# Reading a nanobody interface, substitution by substitution

Target, a winged helix-turn-helix transcriptional regulator from Actinomycetes: MTSVDAASVGGGTVAAADGPGVDPVSDQLAQARARALSSPLRLRILRFCLHEGRTNREIAAEFALNPGTSLHHVRTLLDTGFLIAGEGRRGRRGAREIPYRATGRSWDTPVPDVGPILLRAFVDEVEGVPPADLAIARLGLKLNPASEQELHRRLDALLTEFKDRGPDADGRPVGVMVAIHPERRRPTQS

Starting nanobody: QVQLVETGGGLVQAGGSLRLSCAASGSTSSITITGWFRQAPGKEREFVATINSAGDTAYYADSVKGRFTISRDNGKNMVYLQMHSLKPEDTAIYYCAARRLLWAGARGNYPYWGQGTQVTVSS

Backbone model:
């Protein structure tokens, strides 16, 4: 496995060697996207909007938020391109409501140090799931670098295959979380 | 599945420029993140830069920020690393790496790697 900390995330020969750096506009957008995804709640909102459009009212109800708070999160995700608004539709009382759908951009957005955020979102998502319904496997391995690369490659291929199939017409929502980490060892004892 | 081949390495004088290329083949439409890493003799491999599949979001290590630019041409399945103001400290084997799922962070899991291309910066 290769793991390197991301820096958080810069000739014309005539104009001297003024090489291209990080474009300030591009850097601002990258930072806004990282902030938008650095919220366990917004990650869960994106998951809730993944397979069908959800209105602000539905999002607020699902996550027990007042509508103003929910709309703030929705706007954050809209402004950064993680949600897209659909056509308005009539709600239960004839009020016009706008459904929001995840764009899939979150799958294409690297976020420095997002691991703890993803772990928190997972914990929040499984809160209240009966233990019998939560399939968990825990495994201790001893791998050399080549074996570790093979494991990661095979997991990447397997998960991508199911993601690329798209939703089953008769399917129900299923969450999958995979975490691979070095086992912590105290350096002075080893 | 995904094969990556780096080209463009070589010997260059300090202050010079070099452009590395990473050609991807295989199941390339599913790649989400491509990155450049480097490894100097006796040192651990270190992150250099990453770019998303849309080409609109890039991250750089502090040591190269302002001097290196990562870019991509999706029509050619190519990712580039344009290096300017090269220093002897930039001497390393440069590797292209890619992943399909967004494994956490810019340091995340990269299941696909090229064989590397040598960059040597002389003083």
């Amino acid at each position: 496995m290769t793991s390197v900390d991301a820096a958080s995330v810069g000739g014309g020969t005539v104009a001297a060697a003024d090489g291209p750096g990080v474009d300030p506009v591009s850097d601002q957008l990258a930072q806004a996207r990282a902030r938008a995804l650095s919220s366990p709640l917004r990650l869960r909102i994106l998951r809730f909007c993944l397979h069908e459009g959800r209105t602000n009212r539905e999002i607020a109800a699902e996550f027990a938020l007042n509508p103003g708070t929910s709309l703030h999160h929705v706007r954050t995700l809209l402004d950064t391109g993680f949600l897209i608004a659909g056509e308005g539709r009539r709600g239960r009382r004839g009020a016009r409501e706008i459904p929001y759908r995840a764009t899939g951009r979150s799958w294409d957005t690297p976020v420095p140090d997002v691991g703890p955020i993803l772990l928190r979102a997972f914990v929040d998502e499984v809160e209240g799931v009966p233990p019998a319904d939560l399939a968990i496997a825990r495994l201790g391995l001893k791998l050399n670098p080549a074996s570790e690369q093979e494991l990661h490659r095979r997991l990447d291929a397997l998960l991508t295959e199911f993601k690329d199939r798209g939703p089953d017409a008769d399917g129900r929502p299923v969450g999958v979380m995979v975490a691979i980490h070095p086992e912590r060892r105290r350096p002075t004892q080893s | 599945q995904v094969q990556l081949v780096e080209t463009g390495g070589g010997l260059v004088q300090a202050g010079g420029s070099l452009r590395l290329s990473c050609a991807a083949s295989g199941s390339t439409s599913s790649i989400t993140i491509t990155g450049w890493f480097r490894q100097a003799p006796g040192k651990e491999r270190e992150f250099v830069a990453t770019i998303n599949s849309a080409g609109d979001t890039a991250y750089y290590a502090d040591s190269v920020k302002g001097r290196f630019t990562i870019s991509r041409d999706n029509g050619k399945n190519m990712v580039y690393l344009q290096m300017h103001s090269l220093k002897p400290e930039d001497t390393a084997i440069y590797y292209c790496a890619a992943r399909r799922l967004l494994w956490a962070g810019a340091r995340g899991n990269y299941p696909y790697w090229g064989q590397g291309t040598q960059v040597t910066v002389s003083s």

Numbering is sequential along each chain, not by an antibody scheme. All structures and outcomes here are computational predictions, not measurements.

At the start, the nanobody's CDR2 meets the target's Ala30, Arg33, Arg105 and the stretch from Asp108 to Pro112. CDR3 reaches target Trp107 and a helix running from His152 to Thr160. Each round alters the reference, meaning the best design so far.

## CDR3

Round 1. What does G105M/R107Y do?

Result: The modelled interaction is about unchanged, so the reference stays. Binder Arg107 lay against target Val4 and Asp5, while Gly105 only grazed the target. Neither replacement finds a lasting partner, and the pose shifts, suggesting that those original contacts contribute little.

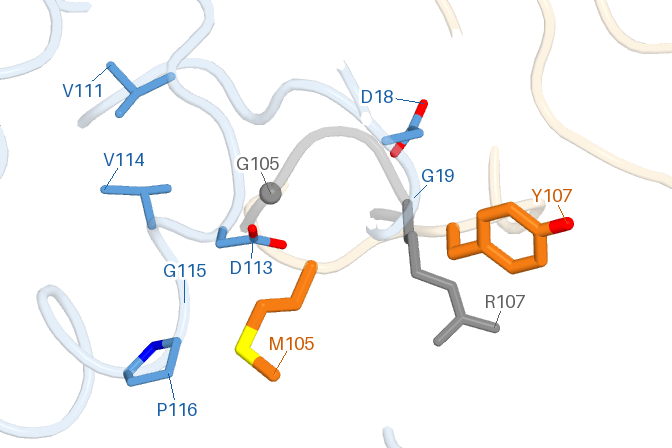
G105M/R107Y near target Val111, Asp113 and Val114, with old side chains gray, new ones orange and target residues blue. Dashes in these pictures mark polar contacts in a single prediction; a bond that most other predictions lack is treated as absent in the text.

Round 2. How does L102V/Y110P fare?

Result: It underperforms severely in silico, and the reference stands. Binder Leu102 rested on target Trp107, Thr109 and Pro110, and Tyr110 brushed target Gln149. The variant cannot be placed reliably. Valine's shorter reach or proline's constraint on the loop could be responsible.

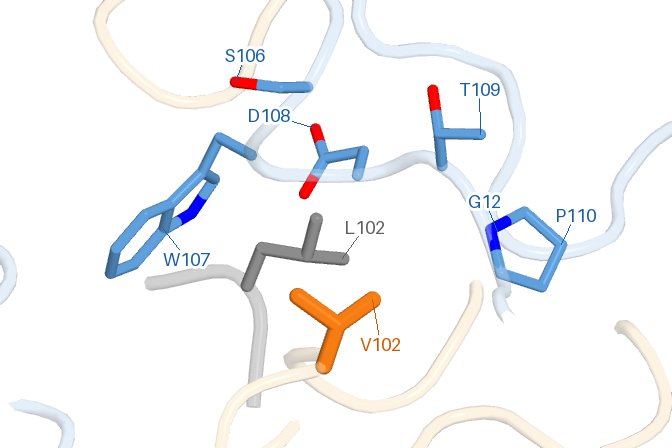
L102V beside target Trp107, Thr109 and Pro110.

## Around target Trp107 and Asp108

Round 3. What follows from T57M/L101K?

Result: The modelled interaction gets stronger, making this the new reference. Binder Thr57 touched target Ala30 and Pro110, whereas the longer, nonpolar Met57 reaches Leu29 and Ala30. Binder Lys101 keeps leucine's contact with target Trp107 but trades Leu159 and a hydrogen bond to Asp156 for Asp108, whose charge may suit it.

The pose also shifts, bringing binder Thr50 and Asn52 against target Pro110 and leaving binder Leu102 on target Leu159. Neither substitution can be credited alone.

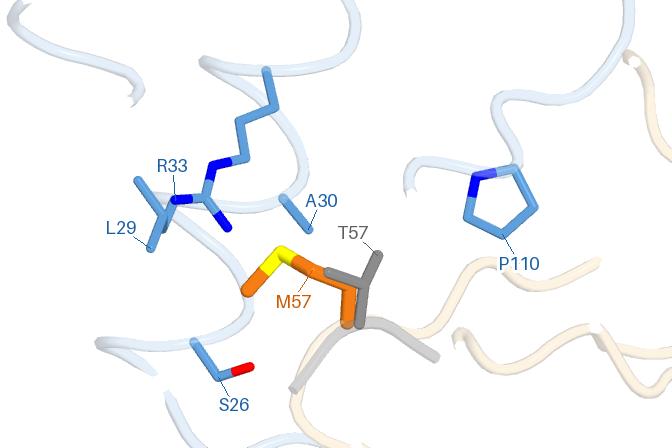
T57M among target Leu29, Ala30, Arg33 and Pro110.

Round 4. Does N52D/L102F help?

Result: The pair underperforms in silico and is dropped. Binder Asn52 hydrogen-bonded to both the side chain and backbone of target Asp108, which Asp52 hardly reaches. Replacing a hydrogen-bond donor with a negative charge plausibly repels this aspartate. Binder Phe102 adds target Thr160 to its Leu159 contact, but in the shifted pose binder Ile33 and Thr50 leave target Pro110.

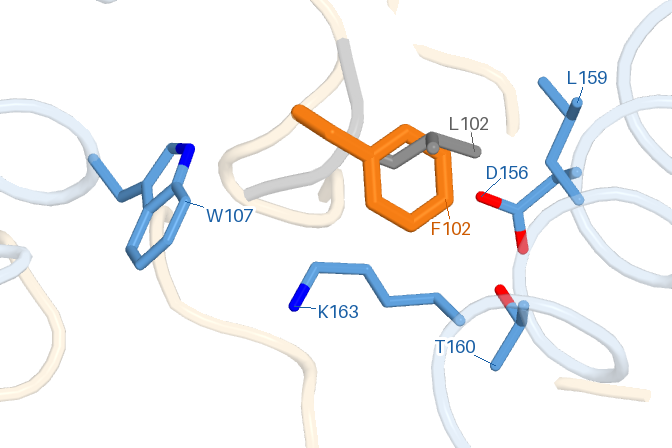
L102F near target Trp107, Leu159 and Thr160.

Round 5. What about K101R/W103T?

Result: The modelled interaction gets much weaker, and both are discarded. Binder Lys101 lay against target Trp107 and Asp108. Binder Trp103 covered target Leu155, Leu159 and Val178 and hydrogen-bonded to Asp156. No dependable arrangement emerges for the variant. Losing the large indole ring is the likelier cause, although arginine is not tested separately.

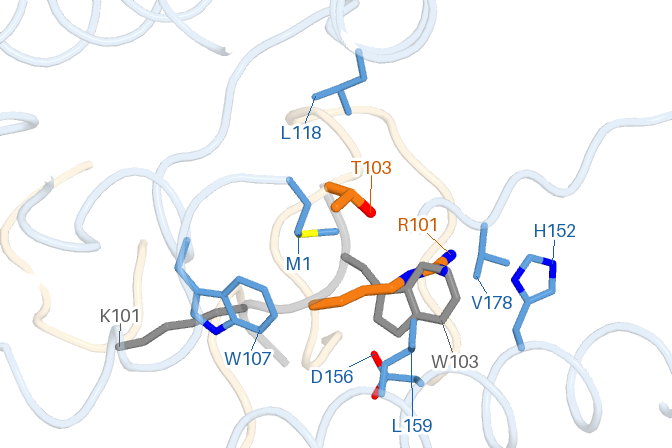
K101R/W103T with target Trp107, Asp156, Leu159 and Val178.

Round 6. Where does T32S/S53R lead?

Result: It underperforms the reference in silico and is not kept. Binder Arg53 retains the backbone hydrogen bond to target Asp108 but loses the one from serine's hydroxyl, and no salt bridge replaces it. A short donor may fit here better than a long positive side chain. Binder residue 32 stays peripheral, while binder Tyr59 loses target Ala30.

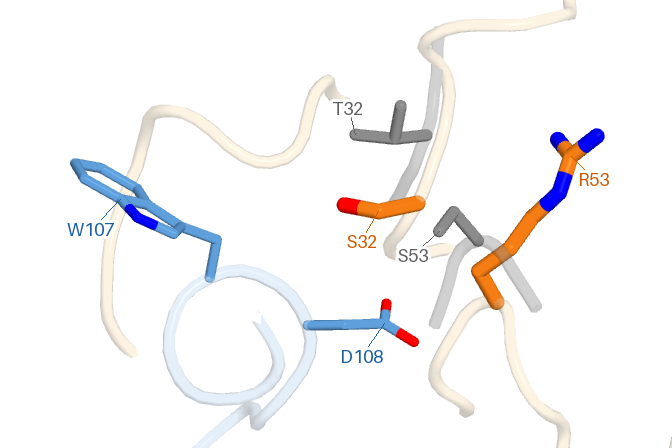
T32S/S53R beside target Trp107 and Asp108.

Round 7. How does the interface take I51V/L102D?

Result: The modelled interaction weakens sharply, leaving the reference in place. Binder Ile51 only skimmed target Pro110, while Leu102 sat against target Leu159. The new complex has no trustworthy pose. Aspartate probably suits this hydrophobic spot poorly, especially with target Asp156 and Asp164 nearby.

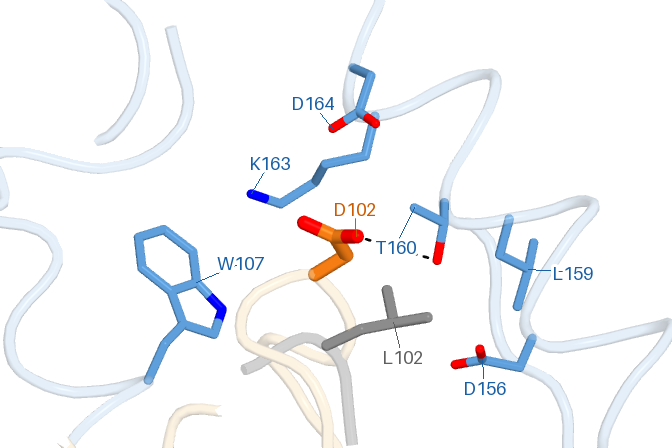
L102D near target Trp107, Asp156, Leu159 and Asp164.

## The rim and the CDR2 contacts

Round 8. What is the effect of R99K/G108F?

Result: This variant underperforms in silico and is set aside. Binder Arg99 and Gly108 had only glancing contact with target Pro110 and His152, respectively. Their replacements make no persistent contact, and the pose moves. The contacts explain little here, though CDR3 may need glycine's flexibility.

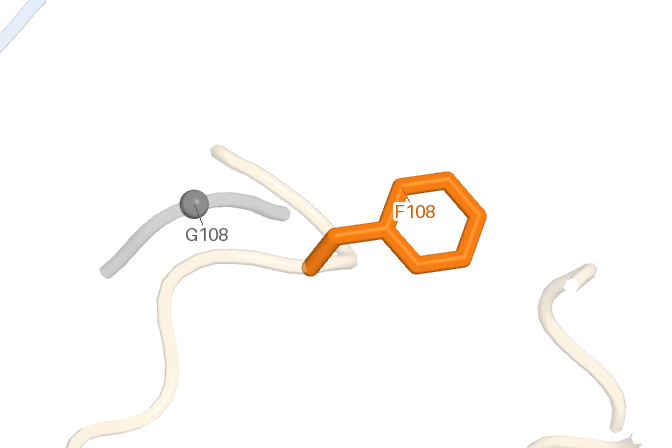
G108F, with no target residue close enough to be drawn.

Round 9. What happens with N52H/Y59F?

Result: The modelled interaction gets weaker, so neither carries forward. Binder His52 loses asparagine's hydrogen bonds to target Asp108. In the shifted pose, binder Phe59 meets target Ala15, away from tyrosine's seat on Ala30 and Pro110 to Pro112. Binder Lys101 gains a salt bridge to target Asp108, apparently without compensating. Together with round 4, this suggests that Asn52 helps anchor CDR2.

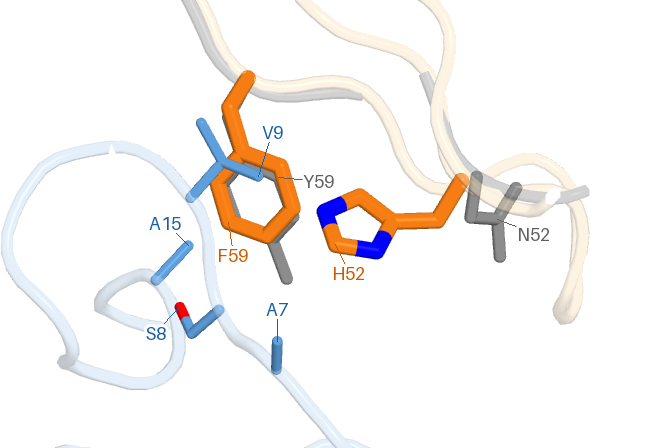
N52H/Y59F near target Val9 and Ala15, with the old binder laid onto the new pose.

Round 10. Does T32H/Y112W change the picture?

Result: It performs about equally in silico, and the reference is retained. Binder residue 32 still only brushes target Asp108, and Trp112 loses tyrosine's hydrogen bond to target Asp156. Binder Ser53 also loses its bonds to target Asp108, while Thr50 gains one to the target's Pro110 backbone. These changes may offset each other.

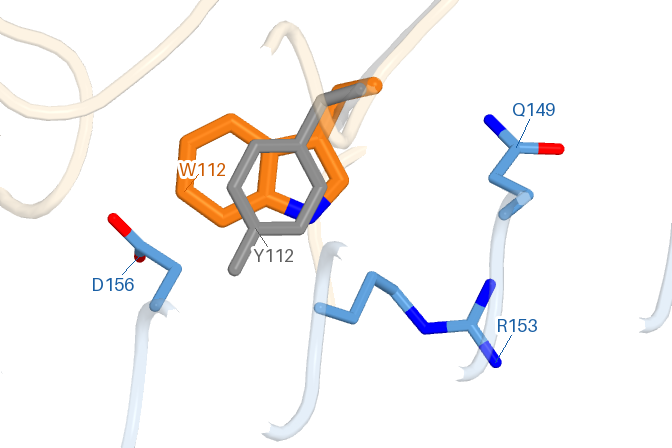
Y112W near target Gln149, Arg153 and Asp156.

Round 11. What comes of A54Q/A58Y?

Result: A weaker modelled interaction rules the pair out. Both binder alanines made marginal contact, with target Asp108 and Ala30 respectively, and the larger side chains add nothing stable. As the pose shifts, binder Met57 leaves target Leu29 and Tyr59 leaves target Ala30. The extra bulk may displace these useful neighbours.

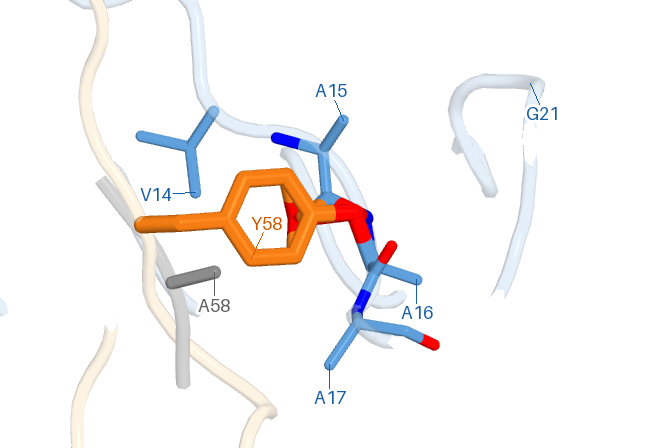
A58Y near target Val14, Ala15 and Gly21.

## Along target Pro110 to Asp113

Round 12. How does I33G/G108Y compare?

Result: It underperforms by a wide margin in silico and is rejected. Binder Ile33 leaned on target Asp108 and Pro110, and Gly108 grazed target His152. The prediction gives no convincing placement for the variant. Glycine removes the side chain covering the proline, but tyrosine may also disturb CDR3, as phenylalanine may have in round 8.

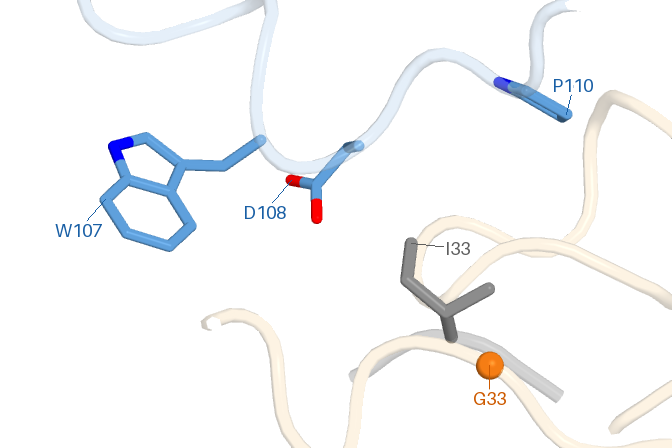
I33G beside target Trp107, Asp108 and Pro110.

Round 13. What does T50I/Y59V bring?

Result: The modelled interaction weakens, and the reference holds. Binder Ile50 touches target Pro110 just as threonine did. Binder Val59 keeps target Pro110 and Pro112 but loses Val111 and Ala30, including the hydrogen bond to the latter's backbone. Valine seems too short to span helix and loop as the ring does.

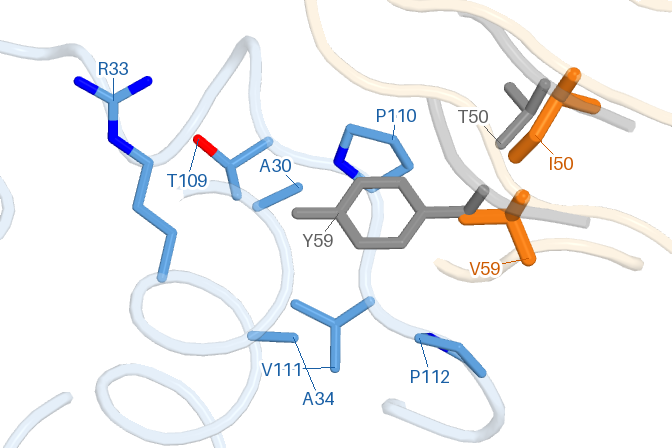
T50I/Y59V among target Ala30, Pro110, Val111 and Pro112.

Round 14. What happens with Y59F/L102I?

Result: The pair outperforms in silico and becomes the reference. Binder Phe59 gives up the hydrogen bond to target Ala30 but keeps tyrosine's nonpolar contacts and adds Ala34. Binder Ile102 extends leucine's contact with target Leu159 to Trp107 and Lys163. Either could improve the hydrophobic fit. Since Y59F also appeared in round 9, that loss more likely reflects N52H.

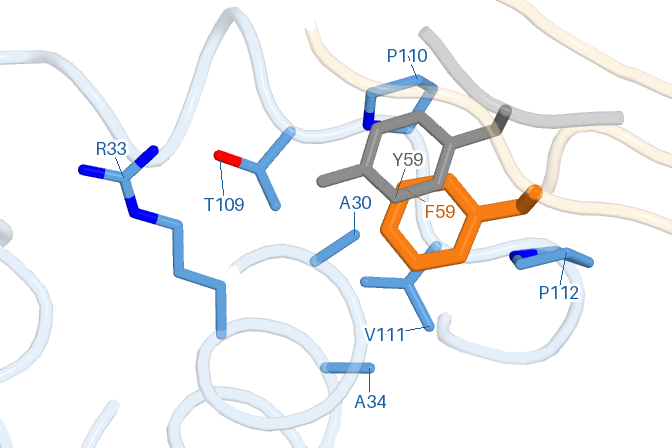
Y59F between target Ala30, Ala34 and Pro110 to Pro112.

Round 15. How does A58L/A106W perform?

Result: It underperforms in silico, so both alanines stay. Binder Leu58 loses alanine's faint contact with target Ala30, while Trp106 settles on target Pro112, which alanine only skimmed. The pose shifts, pulling binder Thr50 off target Pro110 and Phe59 off target Val111. Binder Asp56 gains salt bridges to target Arg33 and Arg105, which seemingly cannot repay the lost packing.

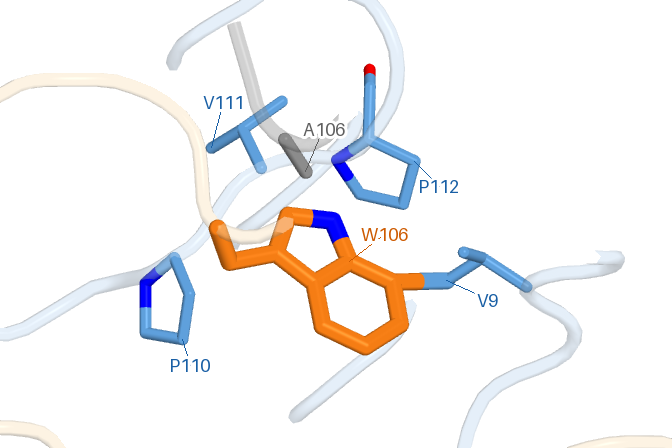
A106W beside target Pro110, Val111 and Pro112.

Round 16. What does R107E/N109Y do?

Result: The modelled interaction strengthens, and this becomes the reference. Binder Arg107 had a salt bridge to target Asp113. Glu107 instead hydrogen-bonds to that residue's backbone and rests on target Pro112, despite the adjacent like charge. Binder Asn109 scarcely reached target Ile180, whereas Tyr109 lies against target His152 and hydrogen-bonds to its backbone.

The pose shifts, and binder Trp103 loses target Leu155 and Val178. The new contacts may outweigh these costs, but the two substitutions' effects cannot be separated.

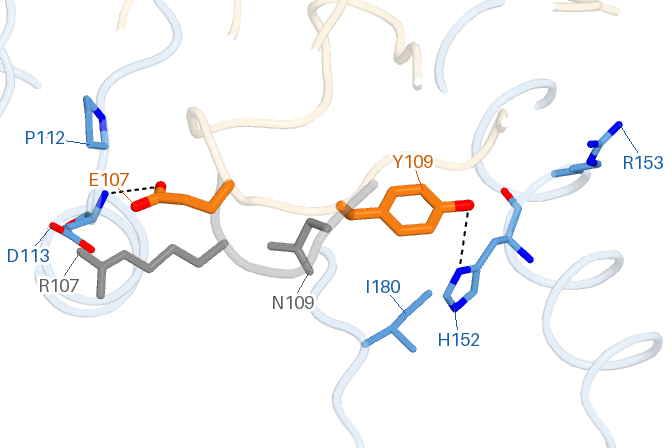
R107E/N109Y with target Pro112, Asp113 and His152.

## The whole interface

The best design carries T57M/Y59F/L101K/L102I/R107E/N109Y. It far outperforms the starting nanobody in silico, though its predicted interface is only moderately confident.

Final sequence: QVQLVETGGGLVQAGGSLRLSCAASGSTSSITITGWFRQAPGKEREFVATINSAGDMAFYADSVKGRFTISRDNGKNMVYLQMHSLKPEDTAIYYCAARRKIWAGAEGYYPYWGQGTQVTVSS

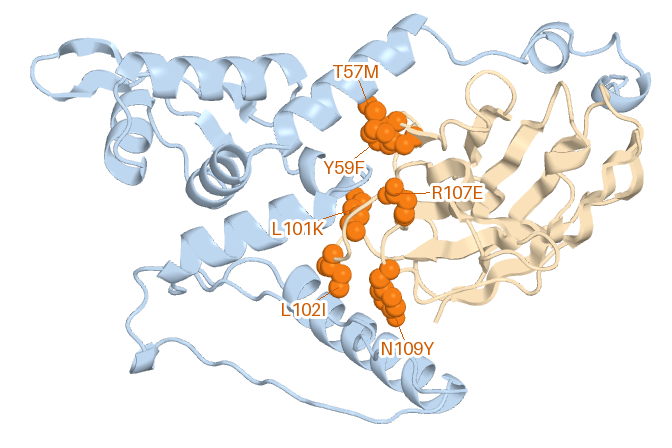
The final complex, with the target pale blue, the binder pale orange and side chains that differ from the start as orange spheres.

The predictions favor compact, neutral hydrogen-bond donors at binder positions 52 and 53, facing target Asp108. They also favor hydrophobic cover for the target's Leu29, Ala30 and Pro110 to Pro112, supplied by binder Ile33, Met57 and an aromatic ring at 59.

In CDR3, the favored combination puts Lys101 by target Trp107 and Asp108, a full-length aliphatic residue at 102 against Trp107 and Leu159, and Trp103 on Asp156 and Leu159. Binder Glu107 and Tyr109 add hydrogen bonds to the target backbone.

Because substitutions come in pairs, the warnings are inferences. The predictions disfavor negative charge at binder positions 52 and 102, shrinking 33, 59 or 103, and bulk at 58 or 108. An added salt bridge is no guarantee of a stronger modelled interaction when the packing around it loosens.